# Substitutions in a nanobody against an archaeal transcription elongation factor

The target was a transcription elongation factor from Candidatus Bathyarchaeota archaeon.

Target sequence: MEGMGRRRRRKTVKRVVRILPKVFPCIICGRRSVSVNIDKNRGVATVICSSCGARGEVEVKPYMTIVDAYGAWTDLVYSGKLNIEGVGRI

Starting nanobody, numbered sequentially along the chain: QVQLQESGGGLVQAGGSLRLSCAASGNIDSILYSGWYRQAPGKEREFVAGIIRKFTYYADSVKGRFTISRDNAKNTVYLQMNSLKPEDTAVYYCAALDLRLLEMYWGQGTQVTVSS

Here is the predicted structure of the unmutated complex.
């Protein structure tokens, strides 16, 4: 029974490692390769497609998740309130 | 589950026009983004046009020639293609994104062939 170390290791490391960021569909190229990174200290999210290079930043509120930031980005892009970098490079 | 069915493809002379339709059915309540993509033989699939709510965006190669629109009563998205060129020849795919589930749904594709 190899359980003696698991409590200390569970407390410090293992649970954090199992949380993976979500990868999103790209509304530009159609591939599932968009990552979203929220910097809560700056109140912004960075949205980047690793396949076609489309990217942007969107302002986020403290309660917003990465899914909320993704939705806000897509809405702002198509409403003309946010420029898209990388569009047309594919 | 969302099903998409394209129609309206075919053979047309250069300079001509076609209108593609994409009818959506199933659990469509959360579908806000719809788009058109195309794939020519030997090439990767590329974005053509997209619509979210009433806002639209176009690839540079089709701006001024293609128009995307949506009829919410019919759950149908259209692509009006004018001034067609041989380089527009491709299989055209309709796509829809469910923002709540983060799932992209694809149609089967419709062939557009533009002859000289």
């Amino acid at each position: 029974m190899e359980g003696m170390g698991r409590r200390r290791r569970r407390k410090t490391v293992k649970r954090v490692v199992r949380i993976l960021p979500k990868v999103f569909p790209c509304i530009i190229c159609g591939r599932r390769s968009v990552s979203v990174n929220i910097d809560k200290n700056r109140g912004v999210a960075t949205v980047i497609c690793s396949s076609c290079g489309a990217r942007g930043e969107v302002e986020v509120k403290p309660y917003m998740t990465i899914v909320d930031a993704y939705g806000a980005w897509t809405d702002l892009v198509y409403s003309g309130k946010l420029n898209i970098e990388g569009v047309g490079r594919i | 589950q969302v099903q998409l069915q394209e129609s309206g493809g075919g053979l047309v002379q250069a300079g001509g026009s076609l209108r593609l339709s994409c009818a959506a059915s199933g659990n469509i309540d959360s579908i806000l983004y719809s788009g058109w993509y195309r794939q020519a033989p030997g090439k990767e699939r590329e974005f053509v046009a997209g619509i979210i709510r009433k806002f639209t965006y176009y690839a540079d190669s089709v701006k001024g020639r293609f128009t995307i629109s949506r009829d919410n009563a019919k759950n149908t998205v259209y692509l009006q293609m004018n001034s067609l060129k041989p380089e527009d020849t491709a299989v055209y795919y309709c796509a829809a994104l469910d923002l709540r589930l983060l799932e992209m749904y694809w149609g089967q594709g419709t062939q557009v062939t533009v002859s000289s």

The structures and outcomes here were computed, not measured, so read every binding effect as a prediction.

## I52H

For predicted binding, I52H left the binder about level with the starting template. In CDR2, Ile52 had rested against target Thr74 and Tyr78, whereas histidine kept only Tyr78. Losing the threonine contact apparently cost little, but the substitution was not kept.

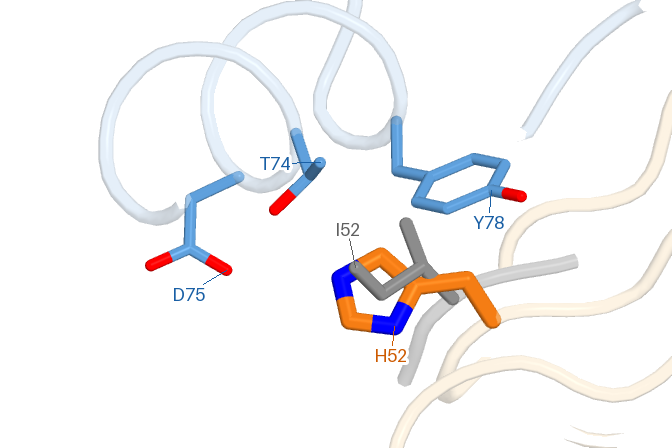
I52H near target Thr74, Asp75 and Tyr78, with the old side chain gray, the new one orange and target residues blue. In every panel, a dashed line is a polar contact in that particular model; a bond that most other predictions lack is treated as absent in the text.

## Y33G+F55Y+L102P

The binder was changed by Y33G+F55Y+L102P, and predicted binding suffered. Its Tyr33, in CDR1, had hydrogen-bonded to the backbone of target Ile27, while the backbone of Leu102, in CDR3, had bonded to target Arg32. Glycine has no side chain and proline restricts the backbone, so either could have hurt, as could the hydroxyl added at 55. No reliable complex emerged to separate these possibilities.

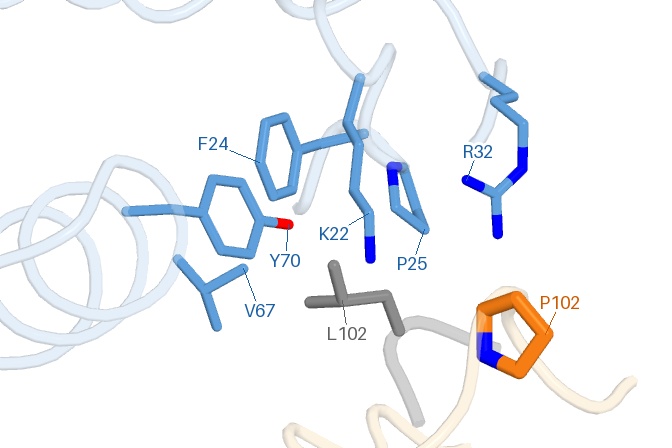
L102P overlaid on the template's pose, near target Phe24, Arg32, Val67 and Tyr70.

## I51Y+L102Y+M104A

I51Y+L102Y+M104A made modeled binding weaker. Binder Leu102 had sat against target Phe24, Val67 and Tyr70, and Met104 against target Pro25; Ile51 in CDR2 had no consistent partner. Tyrosine may have crowded this hydrophobic patch while alanine left part of it uncovered, though the variant's placement was uncertain.

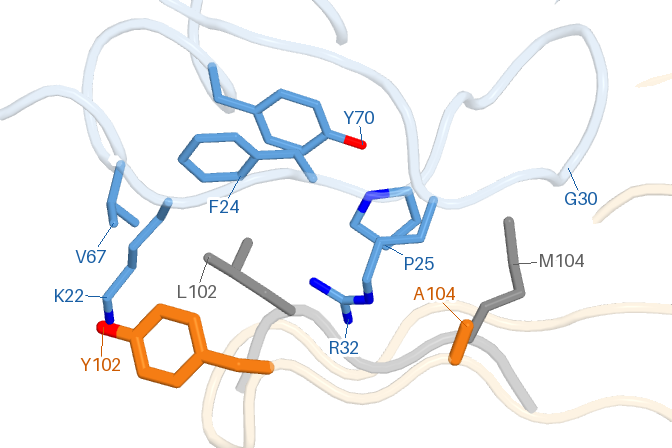
L102Y+M104A overlaid on the template's pose, near target Phe24, Pro25, Val67 and Tyr70.

## F55L+Y57N+L97R

With F55L+Y57N+L97R in the binder, predicted affinity fell. The CDR2 rings of Phe55 and Tyr57 had both touched target Tyr78, and CDR3 Leu97 had met target Pro25 and Tyr70. Putting a charge on that largely nonpolar surface could be costly, but the new contacts could not be established.

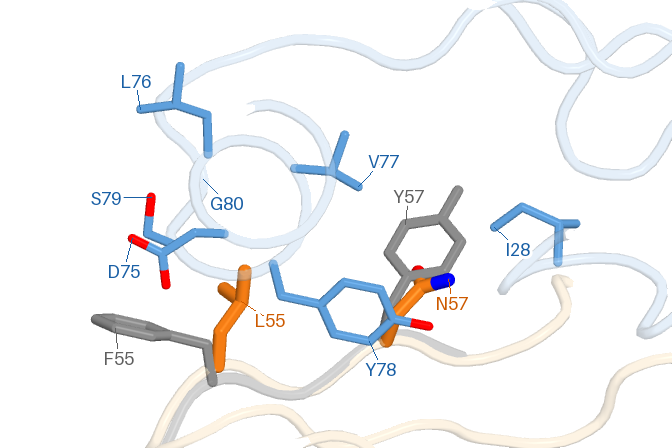
Y57N+F55L overlaid on the template's pose, near target Ile28, Tyr78 and Ser79.

## Y57F

Taken alone, Y57F appeared to disfavor binding in the model, which no longer settled on a bound arrangement. Only a hydroxyl was removed, and binder Tyr57 had contacted target Tyr78 without an identified hydrogen bond. The contacts did not explain this loss.

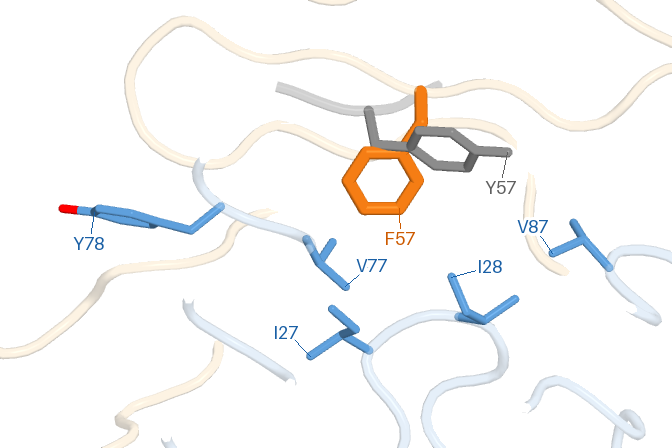
Y57F near target Ile28, Val77, Tyr78 and Val87.

## R53K+L97F+L99S

R53K+L97F+L99S made the binder inferior to the template in predicted binding, with no dependable pose. Arg53 in CDR2 had formed a salt bridge with target Asp75, and Leu99 in CDR3 had grazed target Val67 and Thr74. Lysine preserved the charge, so I would suspect the bulkier ring at 97 or the polar serine at 99, though neither was tested alone.

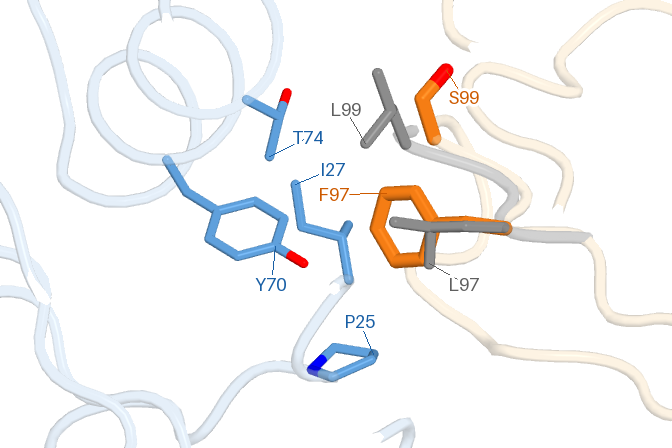
L97F+L99S overlaid on the template's pose, near target Pro25, Ile27, Tyr70 and Thr74.

## L102W

The binder received L102W, and what followed was impaired binding in the prediction. Leucine had fitted against target Phe24, Val67 and Tyr70, but the tryptophan variant could not be placed convincingly. Together with the earlier tyrosine variant, this suggested limited room for large rings.

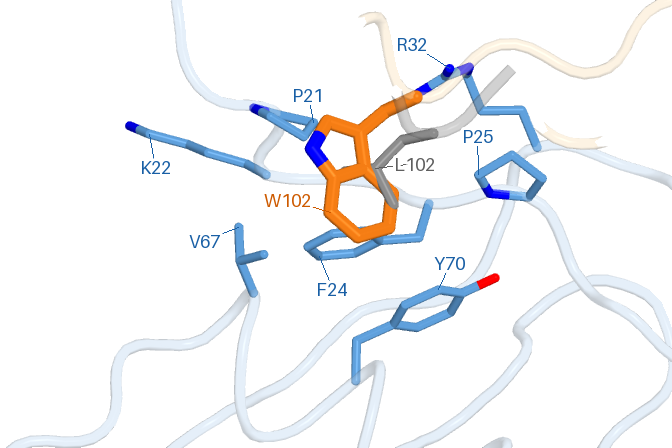
L102W near target Phe24, Pro25, Arg32, Val67 and Tyr70.

## R53K+Y57M+L97Q

R53K+Y57M+L97Q weakened computed binding and left the binding mode unresolved. Methionine removed a ring beside target Tyr78, and glutamine put a polar amide where leucine had covered target Pro25 and Tyr70. Either might have spoiled the packing.

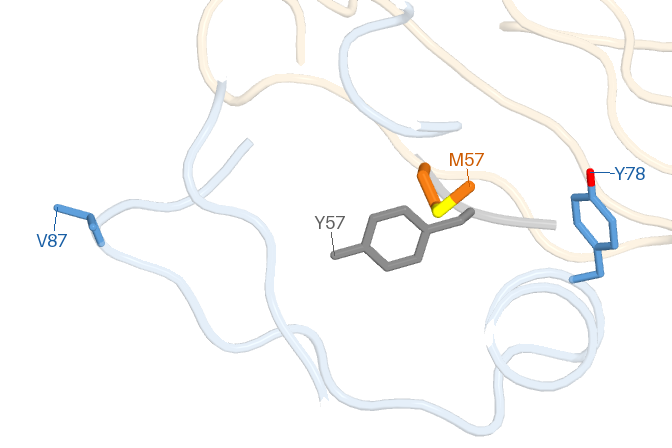
Y57M near target Tyr78 and Val87.

## Y33F+F55M+L97F

When Y33F+F55M+L97F went in, expected affinity dropped. Binder Phe33 lacked the hydroxyl presumably bonding to target Ile27, Met55 replaced a ring beside target Tyr78, and Phe97 added bulk near target Pro25. Without a trustworthy complex, no single substitution could be blamed. The starting design remained the template.

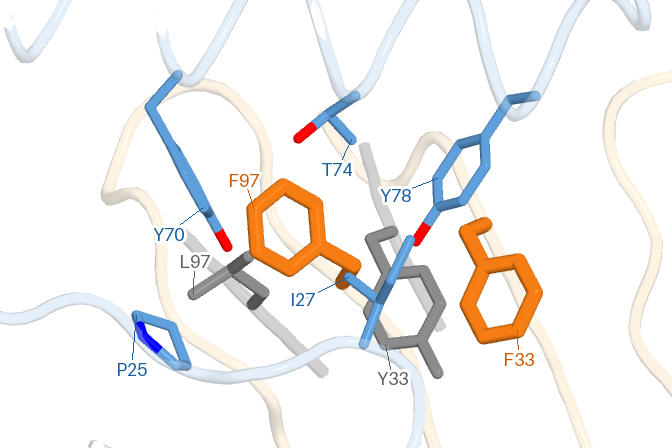
L97F+Y33F near target Pro25, Ile27, Tyr70 and Tyr78.

## F55N

On its own, F55N appeared to favor predicted binding strongly, and it became the template. Binder Asn55 touched target Tyr78 and Ser79 just as phenylalanine had, so the contacts did not account for the gain. A small polar amide may have suited those hydroxyl-bearing residues, or the shape of CDR2, better than a large hydrophobic ring.

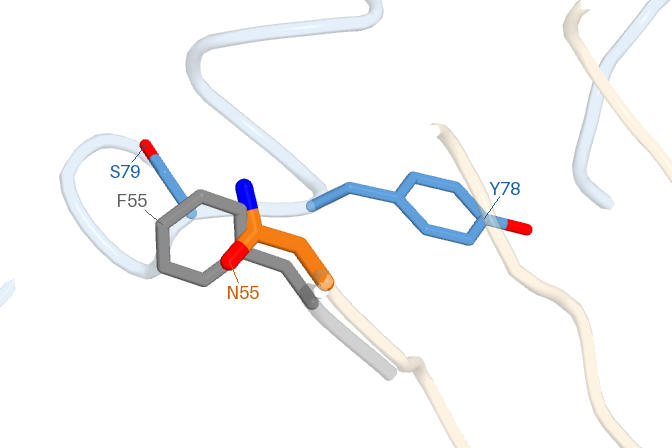
F55N near target Tyr78 and Ser79.

## I52H+Y57L+L102V

In modeled binding, I52H+Y57L+L102V was superior to the template, and all three were carried forward alongside F55N. Binder His52 retained isoleucine's packing and added hydrogen bonds to target Thr74 and Asp75. Leu57 still met target Tyr78 but exchanged target Ile28 and Ile84 for Gly88 and Arg89. Val102 kept the backbone bond to target Arg32 and touched target Phe24, Val67 and Tyr70, where leucine in the F55N template had reached only Phe24.

Elsewhere, binder Tyr58 and Asp60 gained backbone-to-backbone hydrogen bonds with target Gly88 and Gly86, respectively. Binder Phe47 picked up target Val87, while Asn55 lost target Ser79. The smaller residue at 57 may have let the target's C-terminal loop approach, but the credit belongs to the combination. Notably, I52H alone had made neither of its new hydrogen bonds in the starting design.

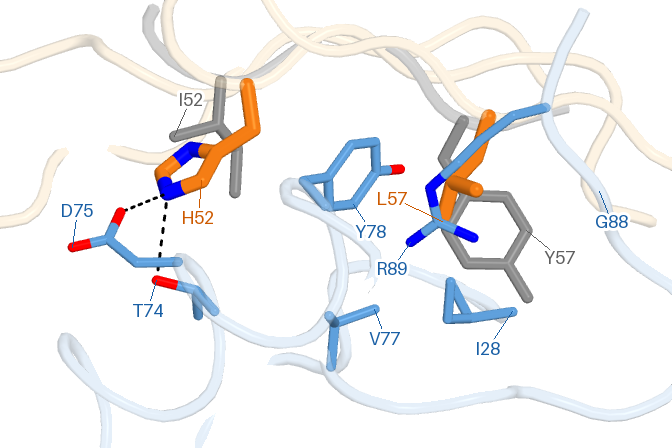
Y57L+I52H near target Thr74, Asp75, Tyr78, Gly88 and Arg89.

## M104K

The binder was altered by M104K, and a severe predicted impairment followed, with no credible docking arrangement. Met104 in CDR3 had lain against target Pro25. Lysine is similarly long and flexible, but its charged tip probably paid a desolvation penalty that the nonpolar proline ring could not repay.

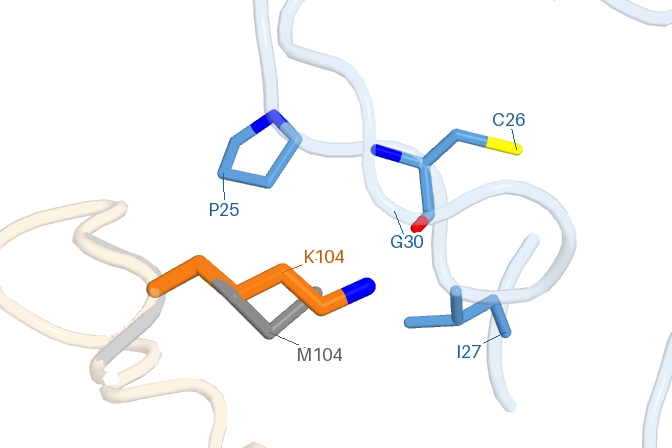
M104K overlaid on the template's pose, near target Pro25, Cys26, Ile27 and Gly30.

## Y33P

Y33P made little difference to predicted binding and was not kept. Binder Tyr33 had bonded to the backbone of target Ile27 and leaned on Ile27 and Tyr78; proline merely brushed target Thr74. Binder His52 also lost its hold on that threonine. Framework Tyr37 gained a hydrogen bond to the target's Ile27 backbone, which may have partly compensated.

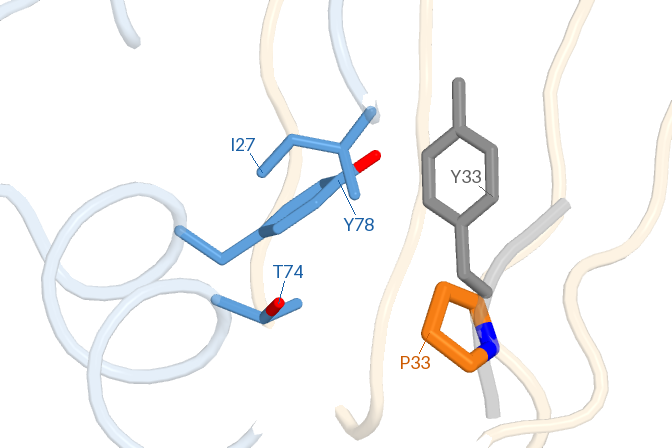
Y33P near target Ile27, Thr74 and Tyr78.

## G50L

With G50L in CDR2, computed affinity fell sharply. Glycine had scarcely reached target Tyr78, whereas leucine pressed against it and the binder shifted. Binder Tyr33 left target Ile27 for Thr74 and Asp75, and binder Tyr37 moved its hydrogen bond from the backbone of target Ile28 to that of Ile27. The glycine had probably provided space needed for the earlier fit.

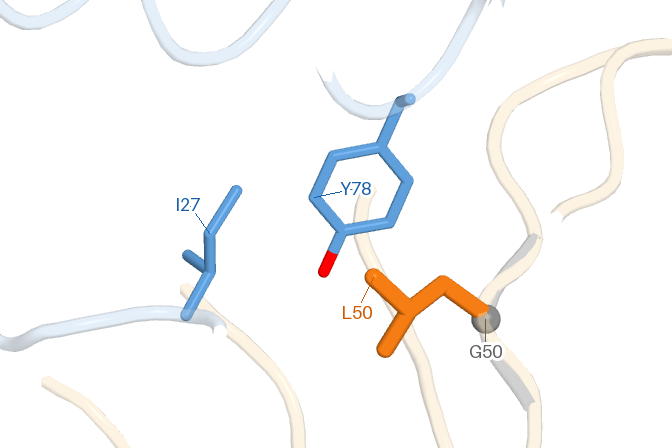
G50L near target Ile27 and Tyr78, with the old binder overlaid on the new pose.

## R100S

By itself, R100S appeared roughly binding-neutral in the model, and the template stayed. Neither side chain at this CDR3 position engaged the target consistently, which probably explains why the charge was dispensable.

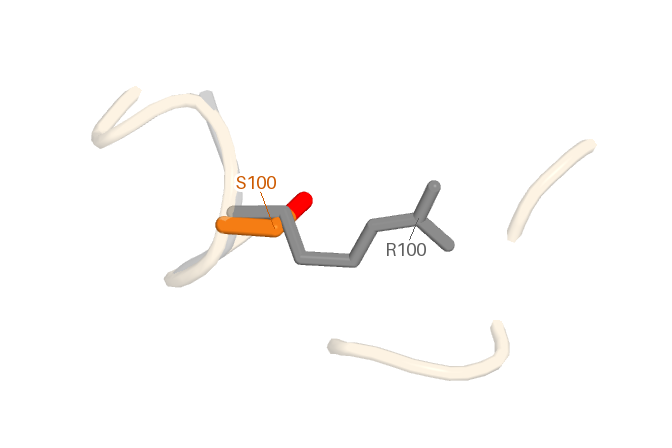
R100S, with no target residue near enough to draw.

## S30I+R53K+K54G

S30I+R53K+K54G left predicted binding about on par with the template and was not adopted. Binder positions 30 in CDR1 and 54 in CDR2 had no lasting target contact before or after. Lys53 preserved the salt bridge to target Asp75, suggesting that either positive side chain could serve, and binder Tyr37 gained a bond to the backbone of target Ile27.

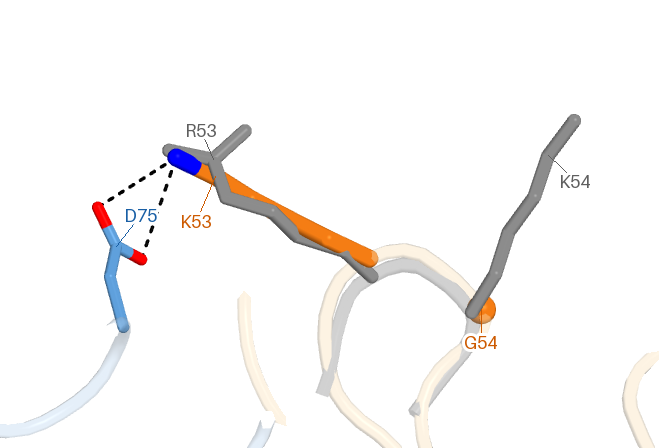
R53K+K54G near target Asp75.

## The final design: I52H+F55N+Y57L+L102V

The best design overall carried I52H+F55N+Y57L+L102V. It had a confidently modeled interface and was predicted to bind far better than the start.

Final sequence: QVQLQESGGGLVQAGGSLRLSCAASGNIDSILYSGWYRQAPGKEREFVAGIHRKNTLYADSVKGRFTISRDNAKNTVYLQMNSLKPEDTAVYYCAALDLRLVEMYWGQGTQVTVSS

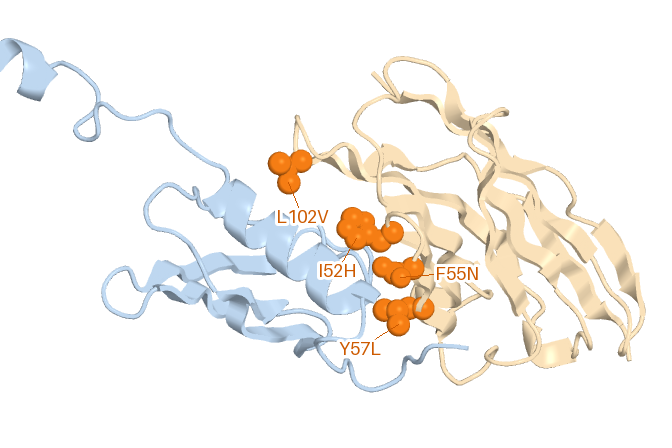
The whole final complex, with the target pale blue, the binder pale orange and the side chains changed from the start as orange spheres.

In CDR3, the predictions favored moderately sized hydrophobic side chains: Leu97, Leu99, Val102 and Met104 covered the target patch of Phe24, Pro25, Val67 and Tyr70. In CDR2, they favored polar residues along the target helix, with His52 bonding to target Thr74 and Asp75, a positive charge at 53 paired with that aspartate, and Asn55 beside target Tyr78. F55N was the only substitution that improved predicted binding alone.

Binder Leu57 and the backbones of Tyr58 and Asp60 engaged the target's C-terminal loop. The framework contributed too, with Tyr37, Phe47 and Trp106 against the target stretch from Ile28 to Gly30, and Glu44 paired with target Arg31.

The models tolerated the changes tried at binder positions 30, 54 and 100, and even proline at 33. They argued against bulk at 50, a large ring at 102, a positive charge at 104 and, at least in the starting design, phenylalanine at 55 or 57.